# Reshaping a nanobody against ribosomal protein bS6

Here is our target, small ribosomal subunit protein bS6 from Sediminispirochaeta: MRTYELTTIFKMSDEEFSKGKEFVSAELEKAGATIKSQEDKGIREFAYPIKKEKRGRYLYLETELNPAKVIDLERAFLLSDSVLKFLFVKKES

And here is our starting nanobody: QVQLVESGGGSVQAGGSLRLSCVASGDTFSLDAMGWFRQAPGKEREGVAALLPFVGKTYYADSVKGRFTVSLDNAKNTVYLQMNSLKPEDTALYYCAAVGRSGYGVLDPDWYDYWGQGTQVTVSA

Folding the sequences together gives this model.
């Protein structure tokens, strides 16, 4: 088990954000992850468009999970219509 | 593909400052992280500082916190490393690096796919 900083970016509407957040939480639980914290960072403009979107709503999470599960989670997020972009960063210590 | 070119290295006395620059070209829109690494003779390459453009966070090795600042000029696709209060132990070959994927530590050289040729920084006592 390792702690990861996970940034996820969703479409801006409350409906799309809620759907995306529920999807991410479900996939993390399916992978046996523990969500230590999550923070809605609000709407932010991108440096360049992502899937034709110029802005997105950011959800930042700290989660503990088995490193072997990260690749499966990445695959699930890439296939999702709910997640515009994501980035896992392994937290030191 | 992404090409990285460092500049700004040189020699300076302890306590001095240098600013390193790294110009990125090519398919730079897909980059998730950009950072600075260094390697002193006989030592392993180590992470110094990095930033994540989409996340908006910066990361620093403990040995440089408070002395070094990493920043990005999106208009010029240029990453900077401002190095203040330099010490002899900062002497190393400094590399710019970049990556467009997820799942590793931000200061882990194994995470980075694109590398510059390096610029030498020498700090004399």
């Amino acid at each position: 088990m390792r702690t990861y900083e996970l940034t996820t970016i969703f479409k801006m509407s409350d409906e799309e954000f809620s759907k995306g957040k529920e999807f991410v939480s479900a996939e993390l639980e399916k992978a046996g992850a523990t969500i230590k914290s999550q923070e809605d960072k609000g709407i932010r403009e991108f440096a360049y468009p992502i899937k034709k979107e110029k802005r997105g709503r950011y959800l930042y999470l700290e989660t503990e999970l088995n490193p072997a599960k990260v690749i499966d989670l990445e695959r699930a997020f890439l296939l999702s219509d709910s997640v515009l972009k994501f980035l896992f960063v392994k937290k030191e210590s | 593909q992404v090409q990285l070119v460092e500049s700004g290295g040189g020699s300076v006395q302890a306590g001095g400052s240098l600013r390193l620059s790294c110009v990125a070209s090519g398919d730079t829109f897909s980059l998730d992280a950009m950072g600075w690494f260094r390697q002193a003779p006989g030592k392993e390459r180590e992470g110094v500082a990095a930033l994540l453009p989409f996340v908006g966070k910066t990361y620093y090795a403990d040995s440089v916190k408070g002395r070094f600042t990493v920043s990005l000029d999106n208009a010029k696709n240029t990453v900077y490393l401002q190095m203040n209060s330099l010490k002899p132990e900062d002497t190393a070959l400094y590399y710019c690096a970049a990556v467009g994927r997820s799942g590793y530590g931000v200061l882990d050289p194994d995470w980075y796919d694109y590398w510059g040729q390096g610029t030498q920084v020498t700090v004399s006592a």

Numbering runs sequentially along each chain, without an antibody scheme. The site is a face of the target's β-sheet, with neighboring loop and helix residues. The binder's CDR1 and CDR2 meet target Y48, CDR3 runs along target F88 to K90, and all three loops touch target L87.

Each step edits the binder and is compared with the running best. All structures and binding effects are computed, and would need experiments to confirm them.

## 1. G56E and K57N

We begin in CDR2 with G56E and K57N, and predicted affinity falls. Previously, G56 grazes target R44 and K57 forms a salt bridge with target E5. Asparagine cannot supply that positive charge, but the new complex cannot be placed reliably, so the cause is uncertain. We keep the starting design.

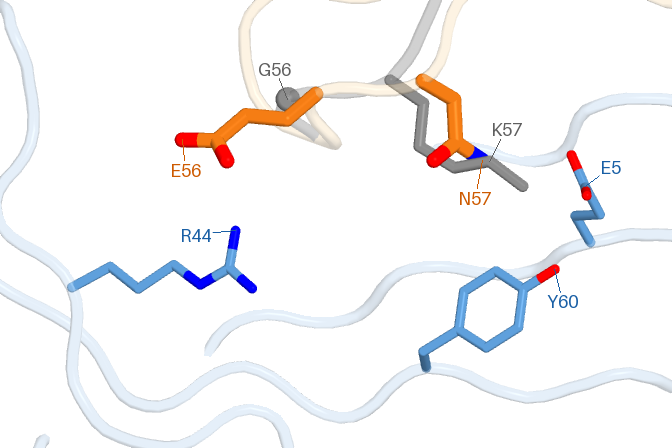
K57N and G56E near target E5, R44 and Y60, with old side chains gray, new ones orange and target residues blue. Throughout, dashed lines are the polar contacts of just the one model drawn; the discussion ignores those that don't recur across predictions.

## 2. G56P and Y104F

With G56P in CDR2 and Y104F in CDR3, predicted binding is stronger. Proline rests against target R44 and may stiffen the loop. Phenylalanine, lacking tyrosine's hydroxyl, adds contact with the hydrophobic target L87 while keeping the backbone hydrogen bond to target K90. Either could be responsible, and both enter the running best.

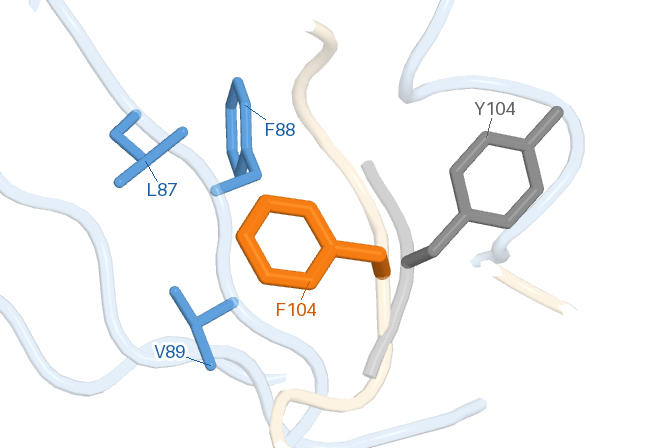
Y104F beside target L87, F88 and V89.

## 3. F54I

Next comes F54I in CDR2, and predicted affinity increases. In the running best, phenylalanine touches target I50 and K85. Isoleucine nestles among target F46, Y48 and I50, retaining the backbone hydrogen bond to target Y58. A compact, branched side chain seems to fit this hydrophobic patch better. We carry it forward.

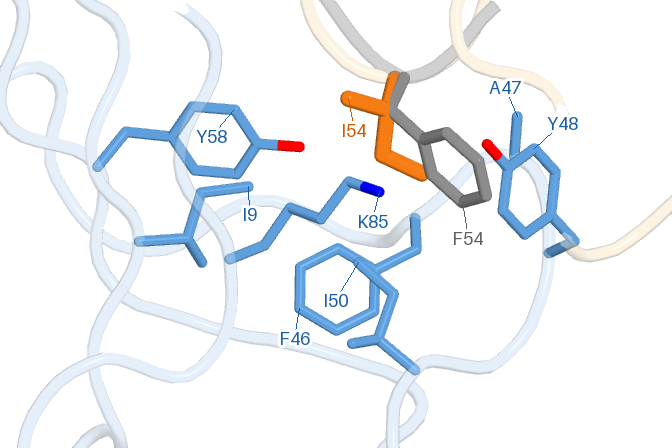
F54I among target F46, Y48, I50, Y58 and K85.

## 4. Y59F and G103W

Pairing Y59F in CDR2 with G103W in CDR3 has a negative predicted effect. F59 touches target V89 but lacks the hydroxyl that bonded to target E5. Tryptophan replaces glycine's backbone bond to target F88 with packing against V70, E74 and F88, plus a hydrogen bond to E74. The lost hydroxyl or the added bulk may outweigh those gains. We keep neither.

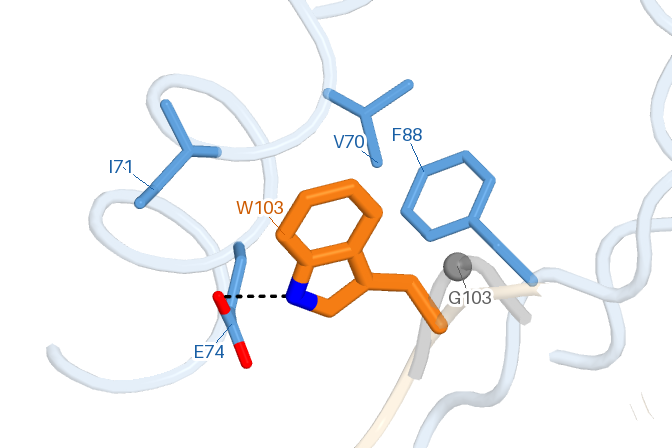
G103W beside target V70, I71, E74 and F88.

## 5. Y59G and G105P

Now Y59G comes with G105P in CDR3, and predicted binding is weaker. Proline leans more closely on target K90, but G59 gives up the hydrogen bond to target E5, and binder V106 leaves target V89. Losing that hydrogen bond is a recurring suspect, though never tested alone. Both edits are dropped.

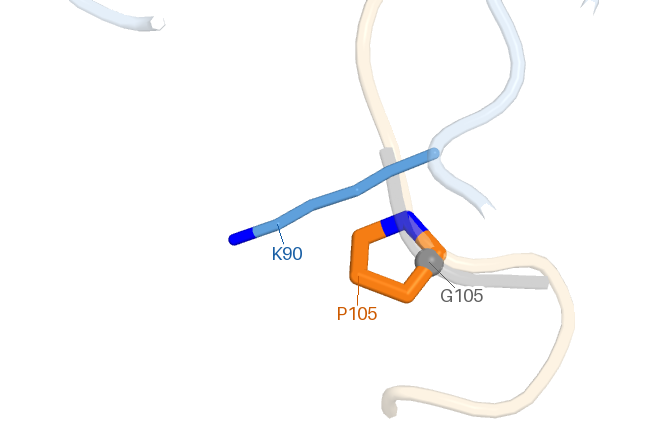
G105P next to target K90.

## 6. V106L

For V106L in CDR3, predicted affinity decreases. Both side chains sit against target V89, so the contacts do not explain the difference. Valine stays.

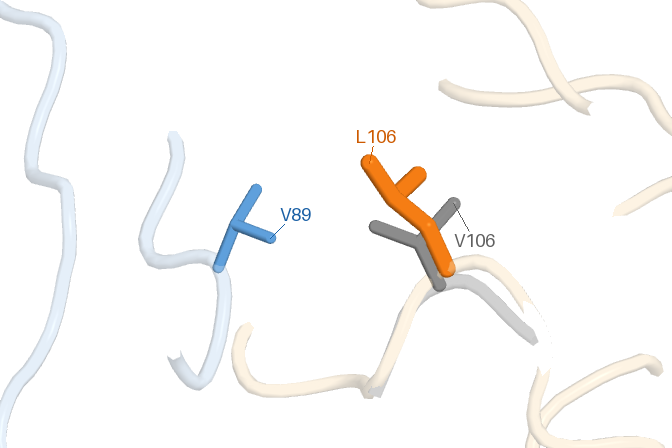
V106L against target V89.

## 7. S102D

Changing CDR3 with S102D reduces predicted binding. Serine hydrogen-bonds to target E74 and the backbone of target F88. Aspartate loses these bonds and puts a negative charge beside E74, while binder F104 slips off target L87. Swapping a hydrogen-bond donor for a repelling charge probably explains the loss. We retain serine.

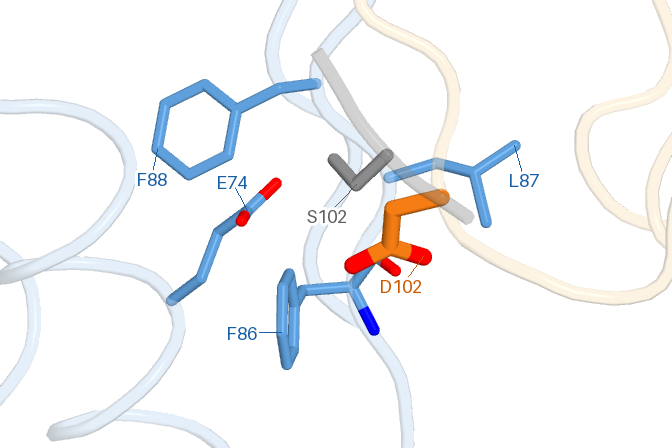
S102D near target E74, F86, L87 and F88.

## 8. D32E, L52Y and I54E

We combine D32E in CDR1 with L52Y and I54E in CDR2, and predicted affinity falls sharply. Beforehand, D32 pairs with target K85, L52 touches target L87, and I54 fills the hydrophobic patch. A charge in that patch is plausibly costly, but no dependable pose emerges and we cannot separate the edits. All are discarded.

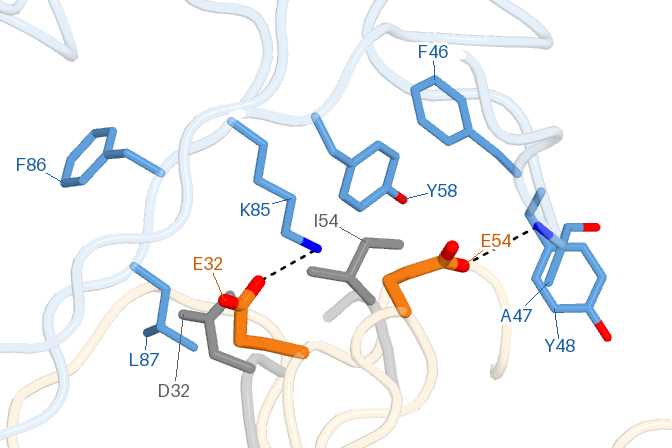
I54E and D32E near target F46, Y48, K85 and L87.

## 9. I54F and S102T

Under I54F and S102T, predicted binding is weaker. Phenylalanine trades target F46 for K85, undoing step 3. Threonine still bonds to the target F88 backbone but loses the hydrogen bond to target E74. Both may contribute, despite added contacts from binder F29 and P56. The running best stands.

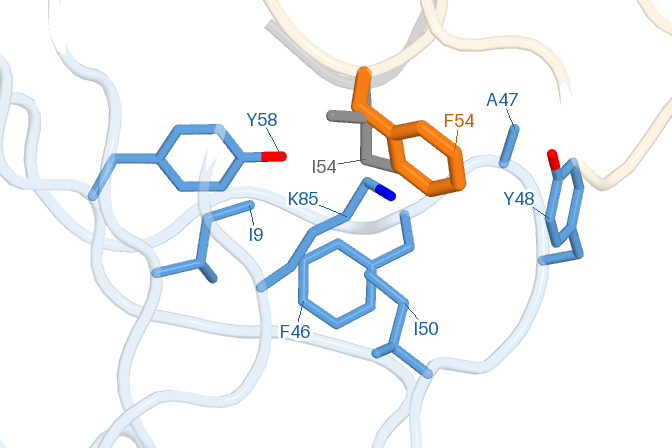
I54F among target F46, Y48, I50 and K85.

## 10. G103E

With G103E alone, predicted affinity rises substantially. Glycine offers only a backbone bond to target F88. Glutamate lies against target Y4, V70 and F88 and hydrogen-bonds to Y4, while binder S102 and F104 take up backbone pairing with F88. Filling this pocket apparently outweighs the like charge of target E74 nearby. This becomes the running best.

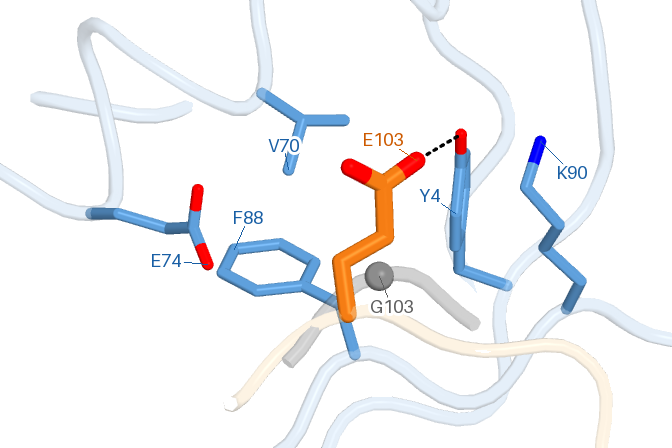
G103E among target Y4, V70, E74 and F88.

## 11. P56W

Back in CDR2, P56W makes predicted affinity decrease. Proline only brushes target R44 and Y60, whereas tryptophan spreads across target R44, E45, F46 and Y58. The extra contact does not explain the loss; perhaps proline's constraint on the loop matters more. We keep proline.

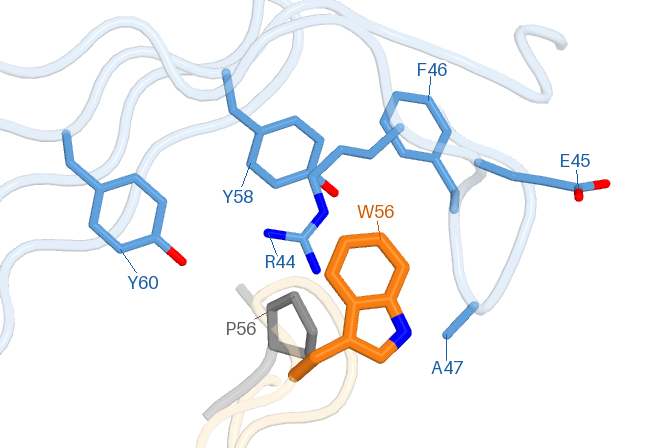
P56W beside target R44, E45, F46 and Y58.

## 12. I54L and E103L

The predicted effect of I54L with E103L is strongly negative. L54 exchanges target F46 for K85, as phenylalanine did. L103 bonds to the target F88 backbone but gives up glutamate's contacts with the pocket. Both loops appear less well seated, and we cannot apportion the loss. Neither edit is kept.

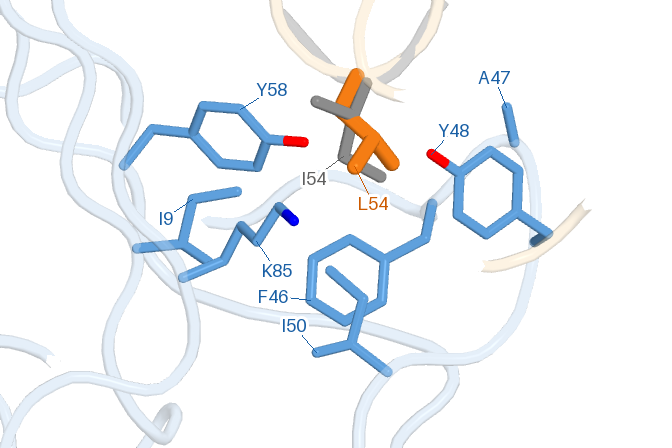
I54L among target F46, Y48, I50 and K85.

## 13. L31V, S102P and F104Y

Take L31V in CDR1 together with S102P and F104Y: predicted binding is greatly reduced. V31 loses the backbone bond to target Y48. Proline, with neither hydroxyl nor backbone NH, loses serine's bonds to target E74 and F88. Y104 no longer pairs with the target strand, and binder E103 leaves target Y4 and V70. CDR3 seems to come loose, and we discard the set.

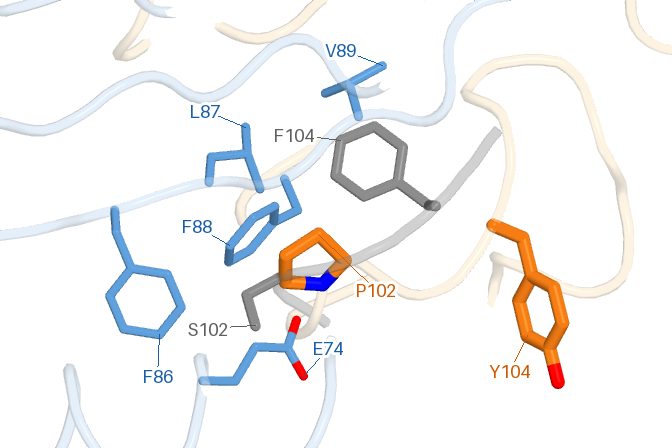
S102P and F104Y near target E74, F86, L87, F88 and V89.

## 14. S102R and F104Y

With S102R and F104Y, predicted affinity drops steeply. Arginine could in principle pair with target E74, yet hardly reaches it, and serine's bonds disappear. Y104 merely skims target K90, and binder E103 loses target Y4 and F88. Tyrosine bonded to K90 in the starting design, so crowding at 102 may be the larger problem. The running best is unchanged.

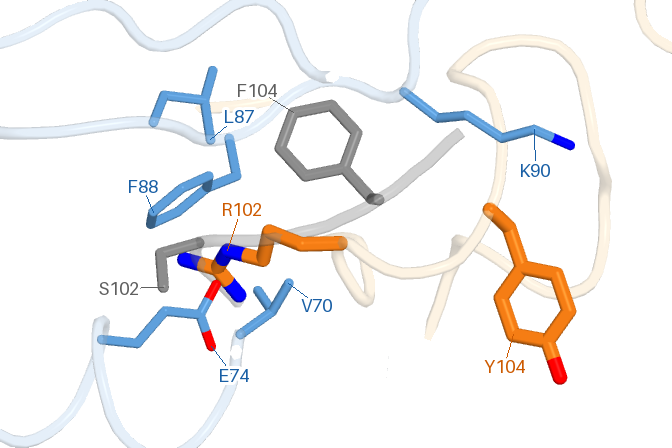
S102R and F104Y near target E74, L87, F88 and K90, with the old binder superimposed on the new pose.

## 15. L52F, P56L and E103R

Combining L52F, P56L and E103R leaves predicted binding much weaker. F52 gains contact with target L87, and L56 with target R44 and Y58. R103 forms a salt bridge with target E74 but abandons the pocket. Meanwhile, binder S102 loses its bond to E74 and binder K57 its bridge to target E5. The new pairing probably cannot repay those losses. We keep none of these edits.

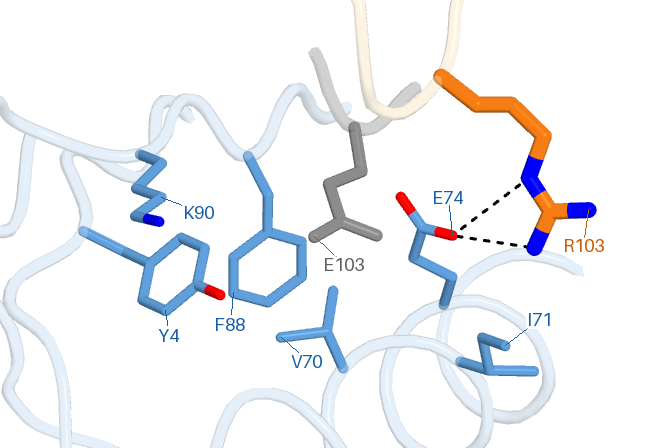
E103R near target Y4, V70, E74 and F88.

## 16. V55I

After V55I in CDR2, predicted binding is essentially unchanged. Valine touches target Y60 and makes a backbone hydrogen bond to it; isoleucine instead meets target T7 and L87. The trade looks even, and valine stays.

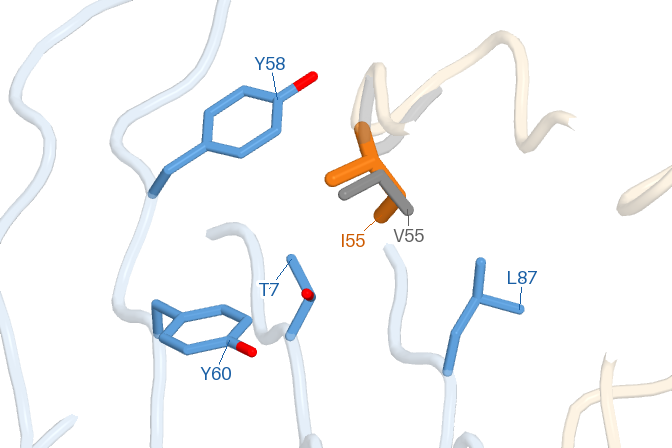
V55I near target T7, Y58, Y60 and L87.

## 17. V99L, E103L and G105S

With V99L, E103L and G105S in CDR3, predicted binding is improved. Position 99 makes no lasting target contact before or after, and S105 lightly touches target E92 as well as K90. L103 loses the hydrogen bond to target Y4 but keeps the packing on Y4, V70 and F88, without a like charge beside E74. That may be the benefit, although leucine missed this pocket alongside I54L in step 12, and no edit is isolated here. We keep all three.

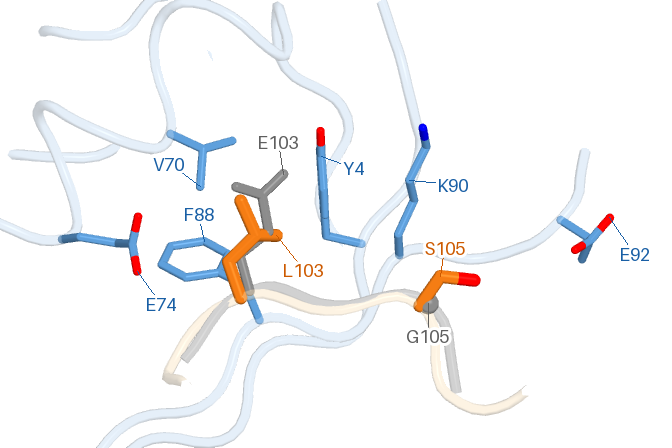
E103L and G105S near target Y4, V70, E74, F88, K90 and E92.

## What this target wants

Our best design overall carries F54I, G56P, V99L, G103L, Y104F and G105S. Its modelled interface is confident, and its predicted binding is far stronger than at the start.

Here is its sequence: QVQLVESGGGSVQAGGSLRLSCVASGDTFSLDAMGWFRQAPGKEREGVAALLPIVPKTYYADSVKGRFTVSLDNAKNTVYLQMNSLKPEDTALYYCAALGRSLFSVLDPDWYDYWGQGTQVTVSA

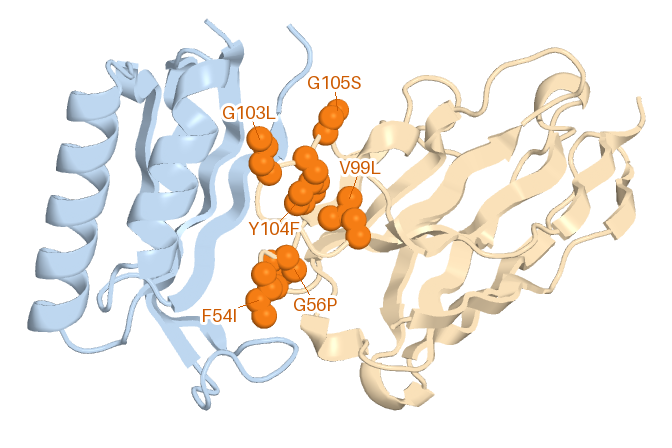
The final complex, with the target pale blue, the binder pale orange and side chains that differ from the start as orange spheres.

The predictions favor a CDR3 whose backbone pairs with target F88 and K90. They favor a small hydrogen-bond donor, serine, at binder 102 facing target E74, and a side chain at 103 that settles against target Y4, V70 and F88, as glutamate does and leucine can. Hydrophobic F104 and V106 cover target V89.

In CDR2, they favor branched isoleucine at 54 against target F46, Y48 and I50, and proline over tryptophan at 56. The best design also preserves binder K57 and Y59 bonding to target E5, D32 pairing with target K85, and F29 and L31 meeting target Y48, though none is tested alone.

The predictions argue against charge or bulk at 102, replacing I54, lengthening V106, and adding contacts at the expense of the bonds to target E5 and E74.